# Side-chain swaps in an antibody Fv against sulfur carrier protein ThiS

The target, ThiS: MSIQANSTQATSTQTGSTQIRLNGDPHTLTAGHTVADLVEQLGLSGRRIAVEINEEIVPRSQHADTRLVDGDHVEVVHAIGGG

The starting Fv, with heavy (HC) and light (LC) chains each numbered sequentially: VH: QVQLQQSGAELVKPGASVKLSCTPSGFSITDAYIQWVKQRPEQGLEWIGRINPSKGIIKYDPKFQGKATITADTSSNTAYLQLSSLTSEDTAVYYCASGEKVHLRNRAMRYWGQGTTVTVSS VL: DIEMTQSPSSLGVSVGEKVTMSCKSSQNLLLSDINLNYLAWYQQKPGQSPKLLIYWASFRHSGVPDRFTGTGSGTDFTLTISSVKAEDLAVYYCQQYLTTPFTFGAGTKLELK

Predicted starting complex, target first:
């Protein structure tokens, strides 16, 4: 049944998604996803990165325990050697 | 060529409010953070807070919550610091400062305005 | 809040001498994820605005003479001036910028004898 339910599921499953800004761009996640989930989705697990949510640093030890919510401003930056 | 131009000195009475301005030249405030620092006479530096004008994110030191209000007007490329219910303890030089480009996350205060002296005199 | 403790509060030196001053934080400023310390040093000469000297604990800001060196990691940091010039008369502040509210040390005043 591809009727409006499937099309509507793609559109109306918004209750199952979270809308954030990632490095300035709109980004959609599964509701309940953590910073760890985002980092994995980006293919950056194990990479030297810094993560900020709403301009507060989220250390790697907190990635798995930090949920993302609608409207979060998330920045993920690579470690660039000295300045 | 980067400069942060601050508004002129203020002589005000206790209980009044004052609004200080900080206008960068050489860049748009939407590309940076604008931060505010207080320095009382012959004393050290106190961080008041900062604004990211492009995202509307504002951070304050809790000691300045209720005293200070930080805003920005991107159309005039100007950030503001409003101080309310002035007392003699608010007599200080107030600096604005700008950090690095947002994506580098280096939050050090690279550029400083000349400072605005606020004198609260009864 | 992260407390920043500077010592000494003032220091008298002669031109050409080596100067060392200390900054200690109440919390670890090293973000091990990217191996950077969120610590800056500022110079404020009499009657002037502060000026950035060092960021990320050890990186000289553009135009800062190489006689200024920042060292340390974690909670203990040092600013060294290898050969003091008369123009270095100033108050030197350290500042953490890892977590808001950002905080400054009380400063070390450098005086020439």
């Amino acid at each position: 049944m591809s009727i409006q339910a499937n099309s509507t599921q793609a559109t109306s499953t918004q209750t199952g998604s979270t809308q954030i800004r990632l490095n300035g761009d709109p980004h959609t996640l599964t509701a309940g996803h953590t910073v760890a989930d985002l980092v994995e989705q980006l293919g950056l697990s194990g990479r030297r990165i810094a993560v900020e949510i709403n301009e507060e640093i989220v250390p790697r030890s907190q990635h798995a325990d930090t949920r993302l919510v609608d409207g979060d401003h998330v920045e993920v930056v690579h470690a660039i050697g000295g300045g | 060529q980067v400069q942060l131009q601050q508004s002129g000195a203020e002589l005000v009475k206790p209980g009044a409010s004052v609004k200080l301005s900080c206008t960068p030249s050489g860049f748009s405030i939407t590309d940076a953070y604008i931060q505010w620092v207080k320095q009382r006479p012959e004393q050290g530096l106190e961080w008041i807070g900062r604004i990211n004008p492009s995202k509307g994110i504002i951070k304050y030191d809790p000691k300045f919550q209720g005293k200070a209000t930080i805003t920005a007007d991107t159309s005039s490329n100007t950030a503001y610091l409003q101080l309310s219910s002035l007392t003699s303890e608010d007599t200080a030089v107030y600096y604005c400062a700008s950090g690095e480009k947002v994506h580098l996350r280096n939050r050090a205060m690279r550029y400083w305005g000349q400072g605005t002296t606020v004198t609260v005199s009864s | 809040d992260i407390e920043m403790t500077q010592s000494p509060s003032s220091l008298g030196v002669s031109v050409g001498e080596k100067v060392t001053m200390s900054c200690k934080s109440s919390q670890n400023l090293l973000l091990s994820d990217i191996n950077l310390n969120y610590l800056a040093w500022y110079q404020q000469k009499p009657g002037q605005s502060p000026k950035l000297l060092i960021y990320w604990a050890s990186f000289r800001h553009s135009g800062v003479p190489d006689r200024f060196t920042g060292t340390g990691s974690g909670t203990d940091f040092t600013l060294t001036i290898s050969s003091v010039k008369a123009e270095d008369l100033a108050v030197y502040y350290c500042q953490q910028y890892l977590t808001t509210p950002f905080t400054f040390g009380a400063g070390t005043k450098l005086e020439l004898k």

All structures and binding changes here were predicted by computation, not measured.

## HC Tyr33 to His and LC Asp33 to Tyr

Swapping HC Tyr33 to His and LC Asp33 to Tyr brought a predicted loss in complex formation. The original tyrosine had rested against target Glu55, and the aspartate had contacted target Arg60 and hydrogen-bonded to its backbone. The new complex could not be modelled reliably, and neither swap could be singled out.

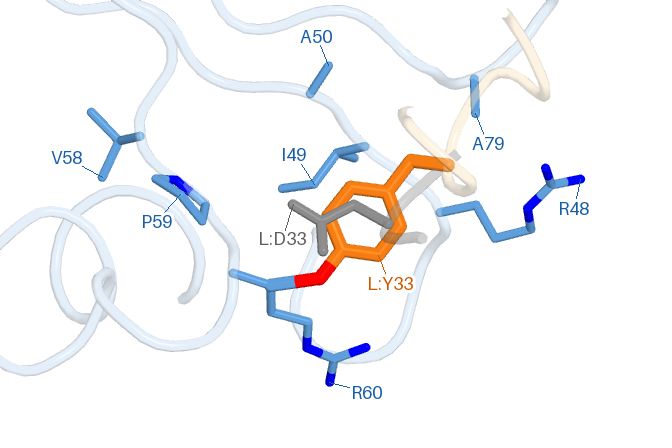
LC Asp33 to Tyr near target Pro59 and Arg60, with the old side chain gray, the new one orange and the target's residues blue. Throughout, dashed lines are the polar contacts of just the one model drawn; the discussion ignores those that don't recur across predictions.

## HC Leu104 to Pro

The computed consequence of HC Leu104 to Pro was preserved binding. Leucine, in CDR-H3, had made no stable contact, whereas proline met target Val77. That added contact brought no evident benefit, and the starting design remained the running best.

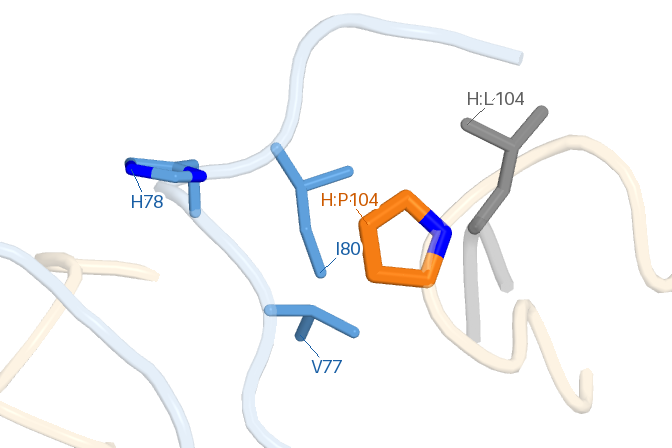
HC Leu104 to Pro, with target Val77, His78 and Ile80.

## HC Arg105 to Trp

As predicted here, HC Arg105 to Trp left binding about the same. Arginine had leaned on target Val77, and the indole also reached Ala50, Val51 and Glu52. Broader coverage alone was apparently not enough, and the swap was dropped.

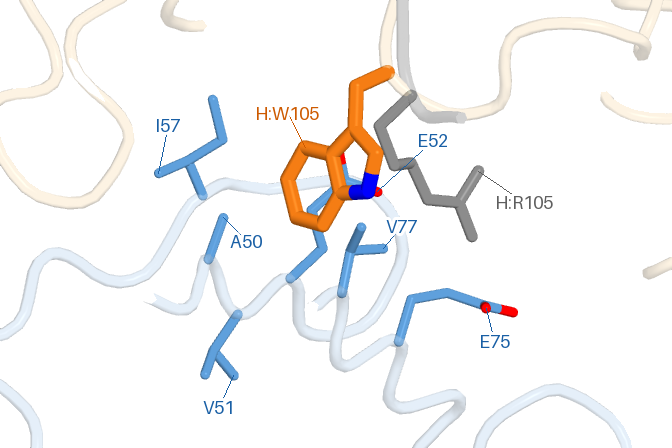
HC Arg105 to Trp, with target Ala50, Val51, Glu52 and Val77.

## LC Thr99 to Gln

LC Thr99 to Gln gave a binder expected to be neither tighter nor looser than the running best. Both residues only grazed target Glu56 from CDR-L3, although HC Lys55 lost its contact with target His73. Threonine stayed.

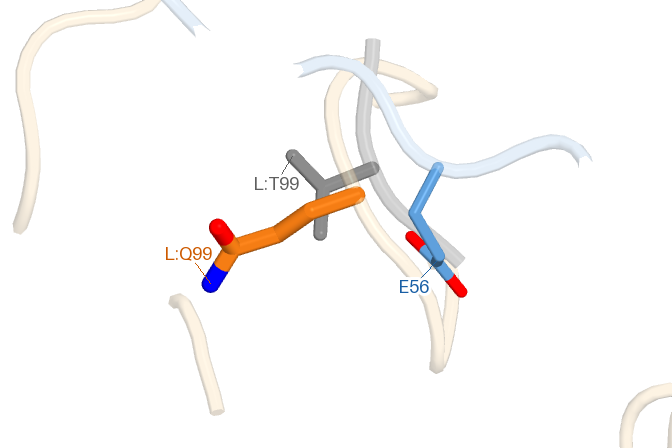
LC Thr99 to Gln, with target Glu56.

## HC Leu104 to Pro and HC Arg107 to Tyr

Pairing HC Leu104 to Pro with HC Arg107 to Tyr brought a predicted gain, and this design became the running best. Tyrosine replaced arginine's salt bridge to target Glu52 with a hydrogen bond, while proline brushed target Val77. The binder shifted, gaining salt bridges from HC Arg105 to target Glu55 and from LC Asp33 to target Arg60, but losing some CDR-H2 packing. Proline alone had been neutral, which pointed to the tyrosine or to the combination.

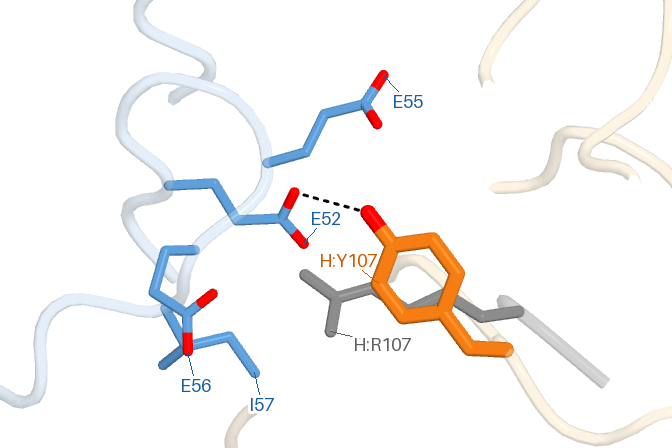
HC Arg107 to Tyr, with target Glu52 and Glu55.

## HC Lys59 to Asn and LC Asn35 to Glu

The modelled consequence of HC Lys59 to Asn with LC Asn35 to Glu was weakened binding. The CDR-H2 lysine had formed a salt bridge with target Glu56 and a hydrogen bond to the target's Asn54 backbone; LC Asn35 had only skimmed target Arg48. No dependable structure emerged. A more negative binder plausibly suited this acidic surface less well.

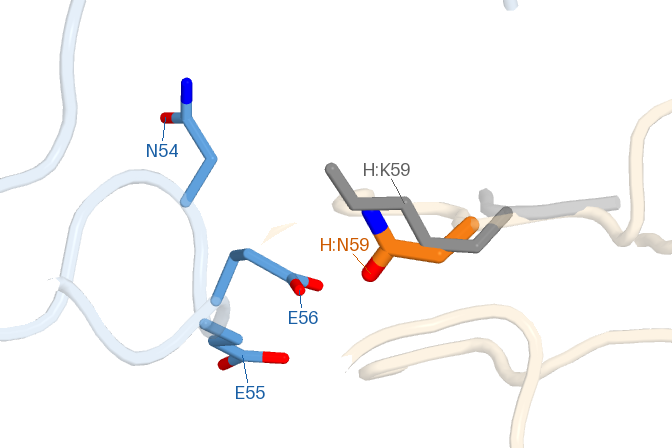
HC Lys59 to Asn, with target Asn54, Glu55 and Glu56.

## HC Pro104 to Ala and LC Ile34 to Arg

On this prediction, HC Pro104 to Ala with LC Ile34 to Arg made binding weaker. Proline had scarcely reached target Val77, but the CDR-L1 isoleucine had nestled against target Ile49, Ala50 and Ala79. A charge may have been unwelcome on that nonpolar patch, though the new binding geometry was uncertain and the swaps were not separated.

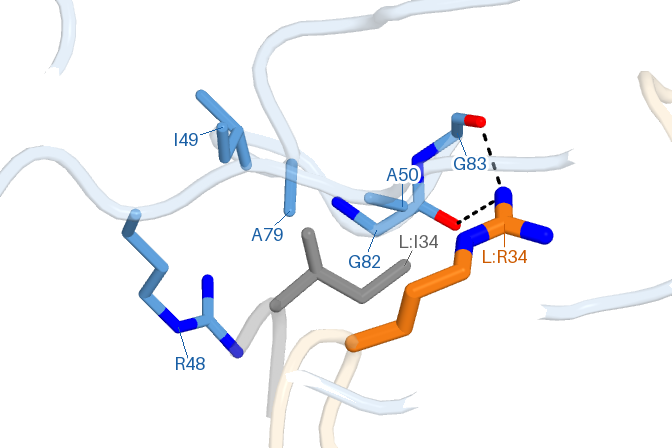
LC Ile34 to Arg, with target Arg48, Ile49, Ala50 and Ala79.

## HC Arg50 to Tyr

HC Arg50 to Tyr gave a binder expected to be looser than the running best. The CDR-H2 arginine had held target Glu55 by a salt bridge and a hydrogen bond to its backbone. Tyrosine still hydrogen-bonded to that glutamate but could not balance its charge, a likely cause. LC Thr100 also lost a backbone hydrogen bond to target Glu56.

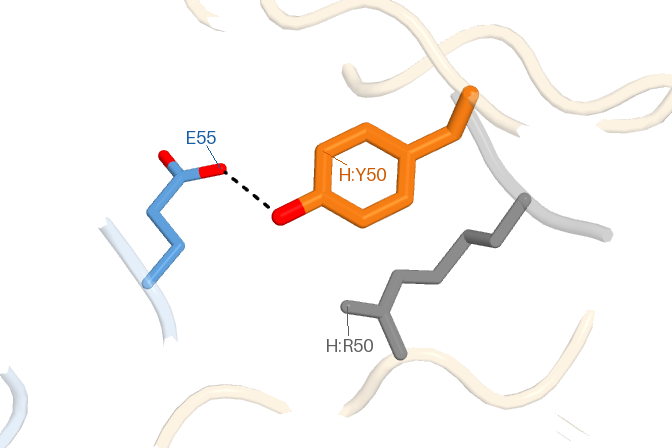
HC Arg50 to Tyr, with target Glu55.

## HC Arg105 to Ile

For complex formation, HC Arg105 to Ile meant a predicted gain, and it was carried forward. Arginine had by now formed salt bridges with target Glu52, Glu55 and Glu75. Isoleucine instead lay against target Glu52 and Val77, and HC Tyr107 gained packing on the same Glu52. A branched nonpolar group probably fitted this strand surface better, since salt bridges do not always repay the cost of stripping water from their charges.

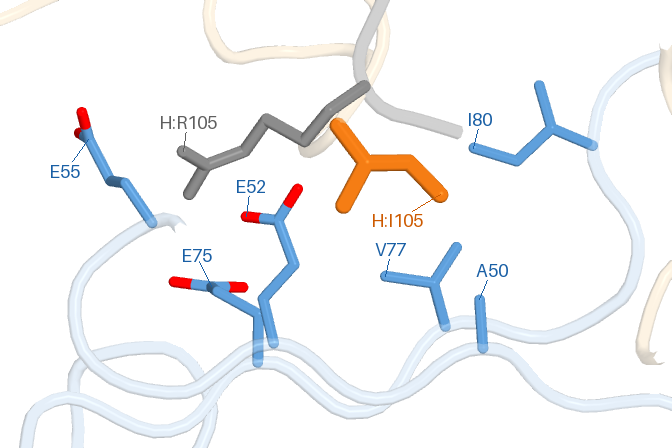
HC Arg105 to Ile, with target Glu52, Glu55, Glu75 and Val77.

## HC His103 to Ser and HC Tyr107 to His

The computed result of HC His103 to Ser with HC Tyr107 to His was weakened binding. Neither residue at HC position 103 engaged the target steadily. The new histidine kept the hydrogen bond to target Glu52 but lacked tyrosine's packing there, suggesting that the larger ring mattered, although the serine could have contributed.

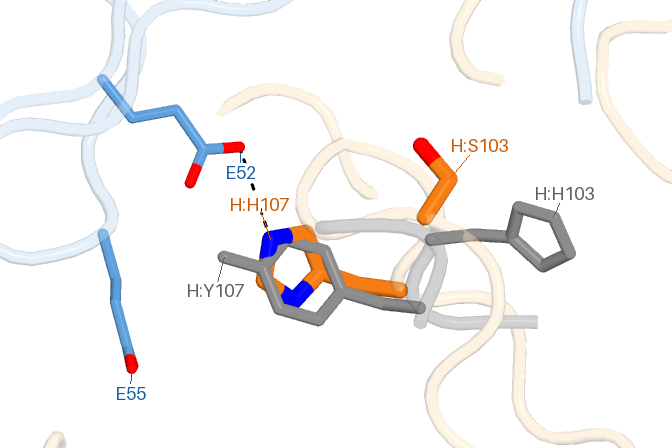
HC Tyr107 to His and HC His103 to Ser, with target Glu52 and Glu55.

## HC Tyr33 to Thr

On this prediction, HC Tyr33 to Thr made binding stronger, giving a new running best. The CDR-H1 tyrosine had simply rested on target Glu55. Threonine kept that contact and added a hydrogen bond, and HC Tyr107 now reached the same glutamate. The shorter side chain seemed to place its hydroxyl better for the carboxylate.

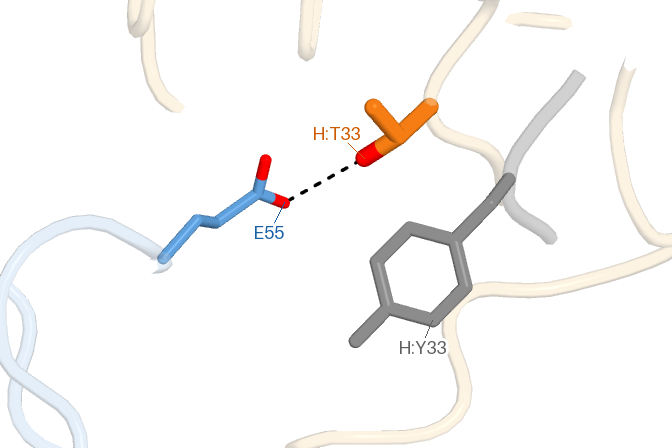
HC Tyr33 to Thr, with target Glu55.

## LC Leu31 to Ser

LC Leu31 to Ser was expected to make the Fv a looser binder. Leucine, in CDR-L1, had covered target Ile57 and Pro59, while serine made no lasting contact. A regained salt bridge between LC Asp33 and target Arg60 apparently could not offset the lost hydrophobic packing.

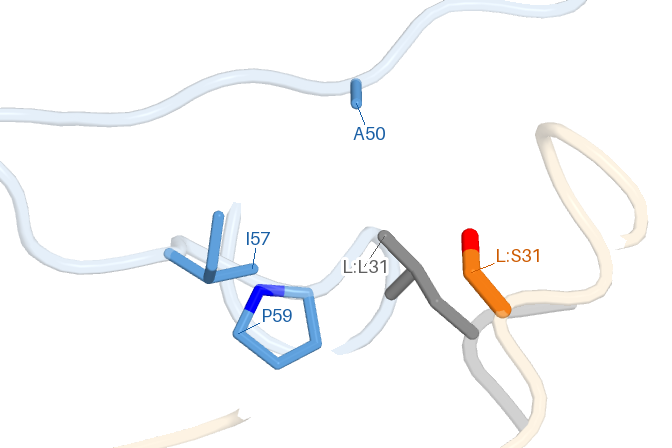
LC Leu31 to Ser, with target Ala50, Ile57 and Pro59.

## LC Leu98 to Val

LC Leu98 to Val brought a predicted loss in complex formation. The CDR-L3 leucine had lightly touched target Glu56 and Ile57, and valine reached only the latter. Contacts were gained elsewhere, so these small changes did not readily explain the result.

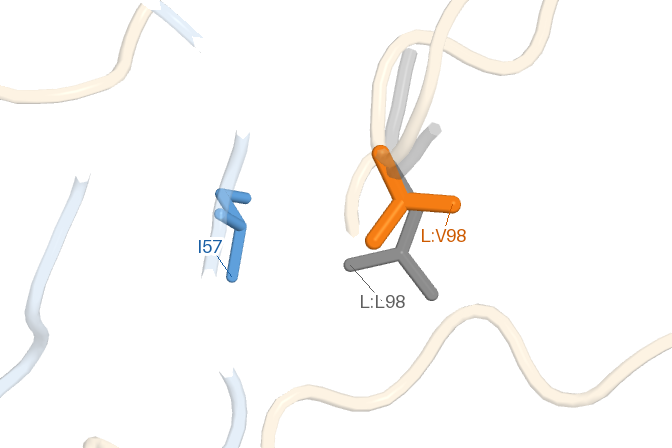
LC Leu98 to Val, with target Ile57.

## LC Tyr97 to Phe

The modelled consequence of LC Tyr97 to Phe was strengthened binding, and the swap was kept. Neither ring made steady contact with the target, but nearby LC Thr99 gained a hydrogen bond to target Glu56. Removing the hydroxyl may have acted indirectly, by letting CDR-L3 settle differently.

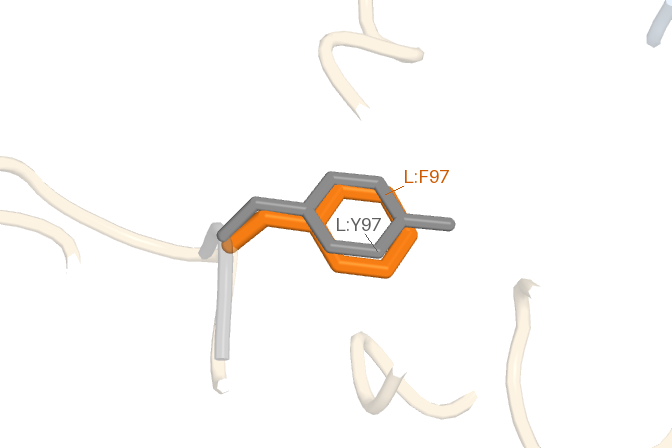
LC Tyr97 to Phe, with no target residue near enough to draw.

## HC Pro104 to Glu and LC Tyr38 to Leu

On this prediction, HC Pro104 to Glu with LC Tyr38 to Leu made binding much weaker. Proline had by then lain against target Glu75, and tyrosine against target Ile57. Their replacements made only glancing contacts, with target Val77 and Ile57 respectively. HC Thr33 and HC Tyr107 lost packing on target Glu55, and HC Ile105 lost its backbone hydrogen bond to target Glu52.

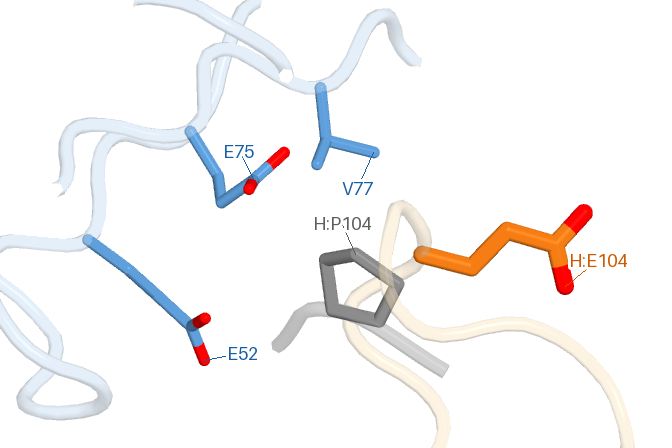
HC Pro104 to Glu, with target Glu52, Glu75 and Val77.

## HC Ile105 to Ala and HC Tyr107 to Met

HC Ile105 to Ala with HC Tyr107 to Met gave a binder expected to be far looser than the running best. Isoleucine had spanned target Ala50, Glu52, Ile57 and Val77; alanine kept the backbone hydrogen bond but packed only against target Glu55. Methionine held none of tyrosine's contacts with target Glu52 and Glu55, and the binder shifted. Together the swaps probably hollowed out the core of the interface.

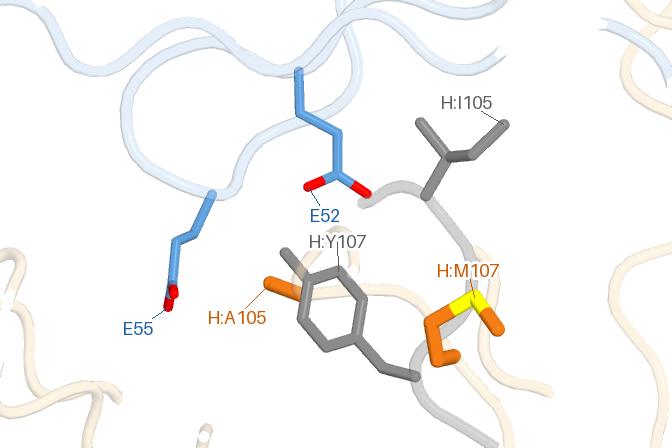
HC Ile105 to Ala and HC Tyr107 to Met, with target Glu52 and Glu55 and the old binder superimposed on the new pose.

## HC Pro104 to Glu

By itself, HC Pro104 to Glu brought a large predicted loss. Glutamate contacted target Gly81 rather than Glu75, and hydrogen bonds vanished between HC Ile105 and target Glu52 and between LC Thr99 and target Glu56. Since leucine and proline had earlier performed alike, repulsion from the target's glutamates seemed a likelier cause than lost rigidity. This swap could have accounted for the earlier decline with LC Tyr38 to Leu.

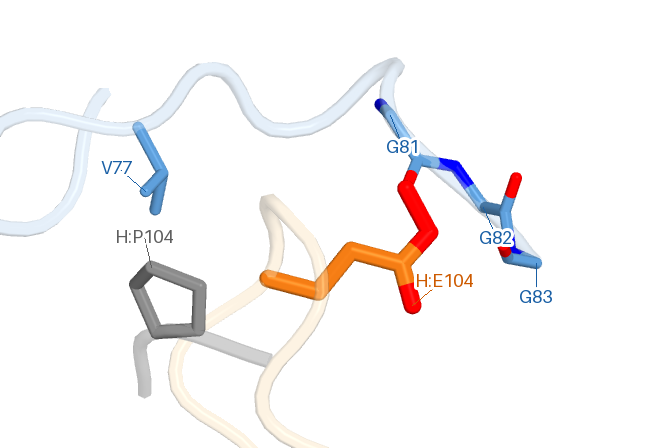
HC Pro104 to Glu, with target Val77 and Gly81 and the old binder superimposed on the new pose.

## HC Arg110 to Ile

The computed consequence of HC Arg110 to Ile was weakened binding. Neither CDR-H3 residue held a stable contact with the target, so direct interactions offered no explanation. Lost packing between HC Thr33 and target Glu55, or the reduced positive charge, may have contributed.

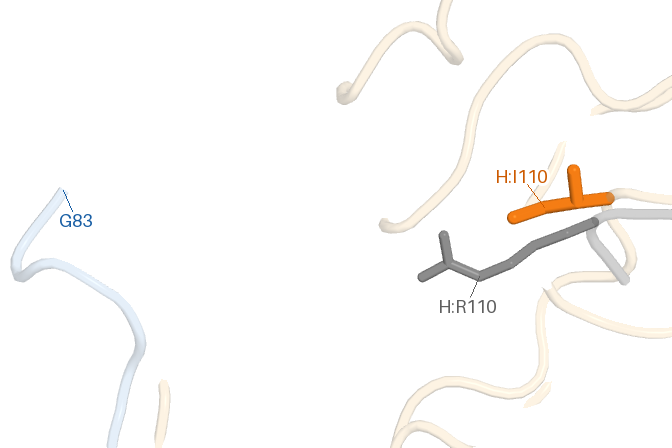
HC Arg110 to Ile, with target Gly83.

## What the predictions favored

The best design combined HC Tyr33 to Thr, HC Leu104 to Pro, HC Arg105 to Ile, HC Arg107 to Tyr and LC Tyr97 to Phe. It was predicted to bind far better than the starting Fv, with a confidently modelled interface.

Its sequence: VH: QVQLQQSGAELVKPGASVKLSCTPSGFSITDATIQWVKQRPEQGLEWIGRINPSKGIIKYDPKFQGKATITADTSSNTAYLQLSSLTSEDTAVYYCASGEKVHPINYAMRYWGQGTTVTVSS VL: DIEMTQSPSSLGVSVGEKVTMSCKSSQNLLLSDINLNYLAWYQQKPGQSPKLLIYWASFRHSGVPDRFTGTGSGTDFTLTISSVKAEDLAVYYCQQFLTTPFTFGAGTKLELK

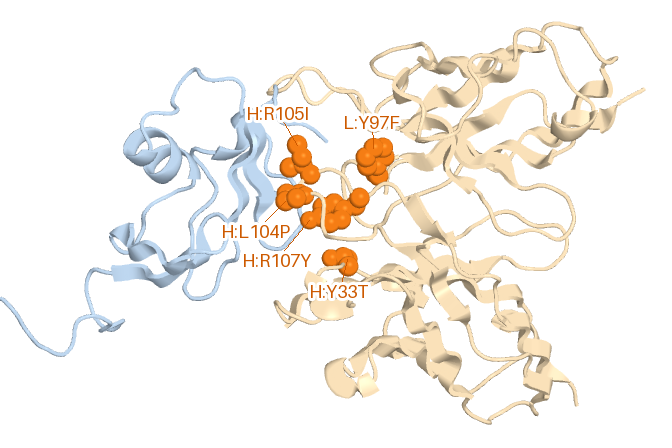
The whole final complex, with the target pale blue, the binder pale orange and side chains that differ from the start as orange spheres.

The predictions favored hydrogen-bond donors and positive charges around target Glu55 and Glu56. HC Thr33, Arg50 and Asn52 served the first, and HC Lys59 with LC Thr99 and Thr100 the second, perhaps helped indirectly by LC Phe97. Around target Glu52 and Val77, they preferred uncharged residues: a branched aliphatic side chain at HC 105 and a hydrogen-bonding tyrosine at HC 107. Hydrophobic LC Leu31, Ile34 and Tyr38 covered the nonpolar surface around target Ala50, Ile57 and Pro59.

The changes to avoid, on these predictions, were an acid at HC 104, removal of HC Arg50 or Arg110, a shorter side chain at LC 31 or LC 98, and loss of the packing at HC 105 and 107 together.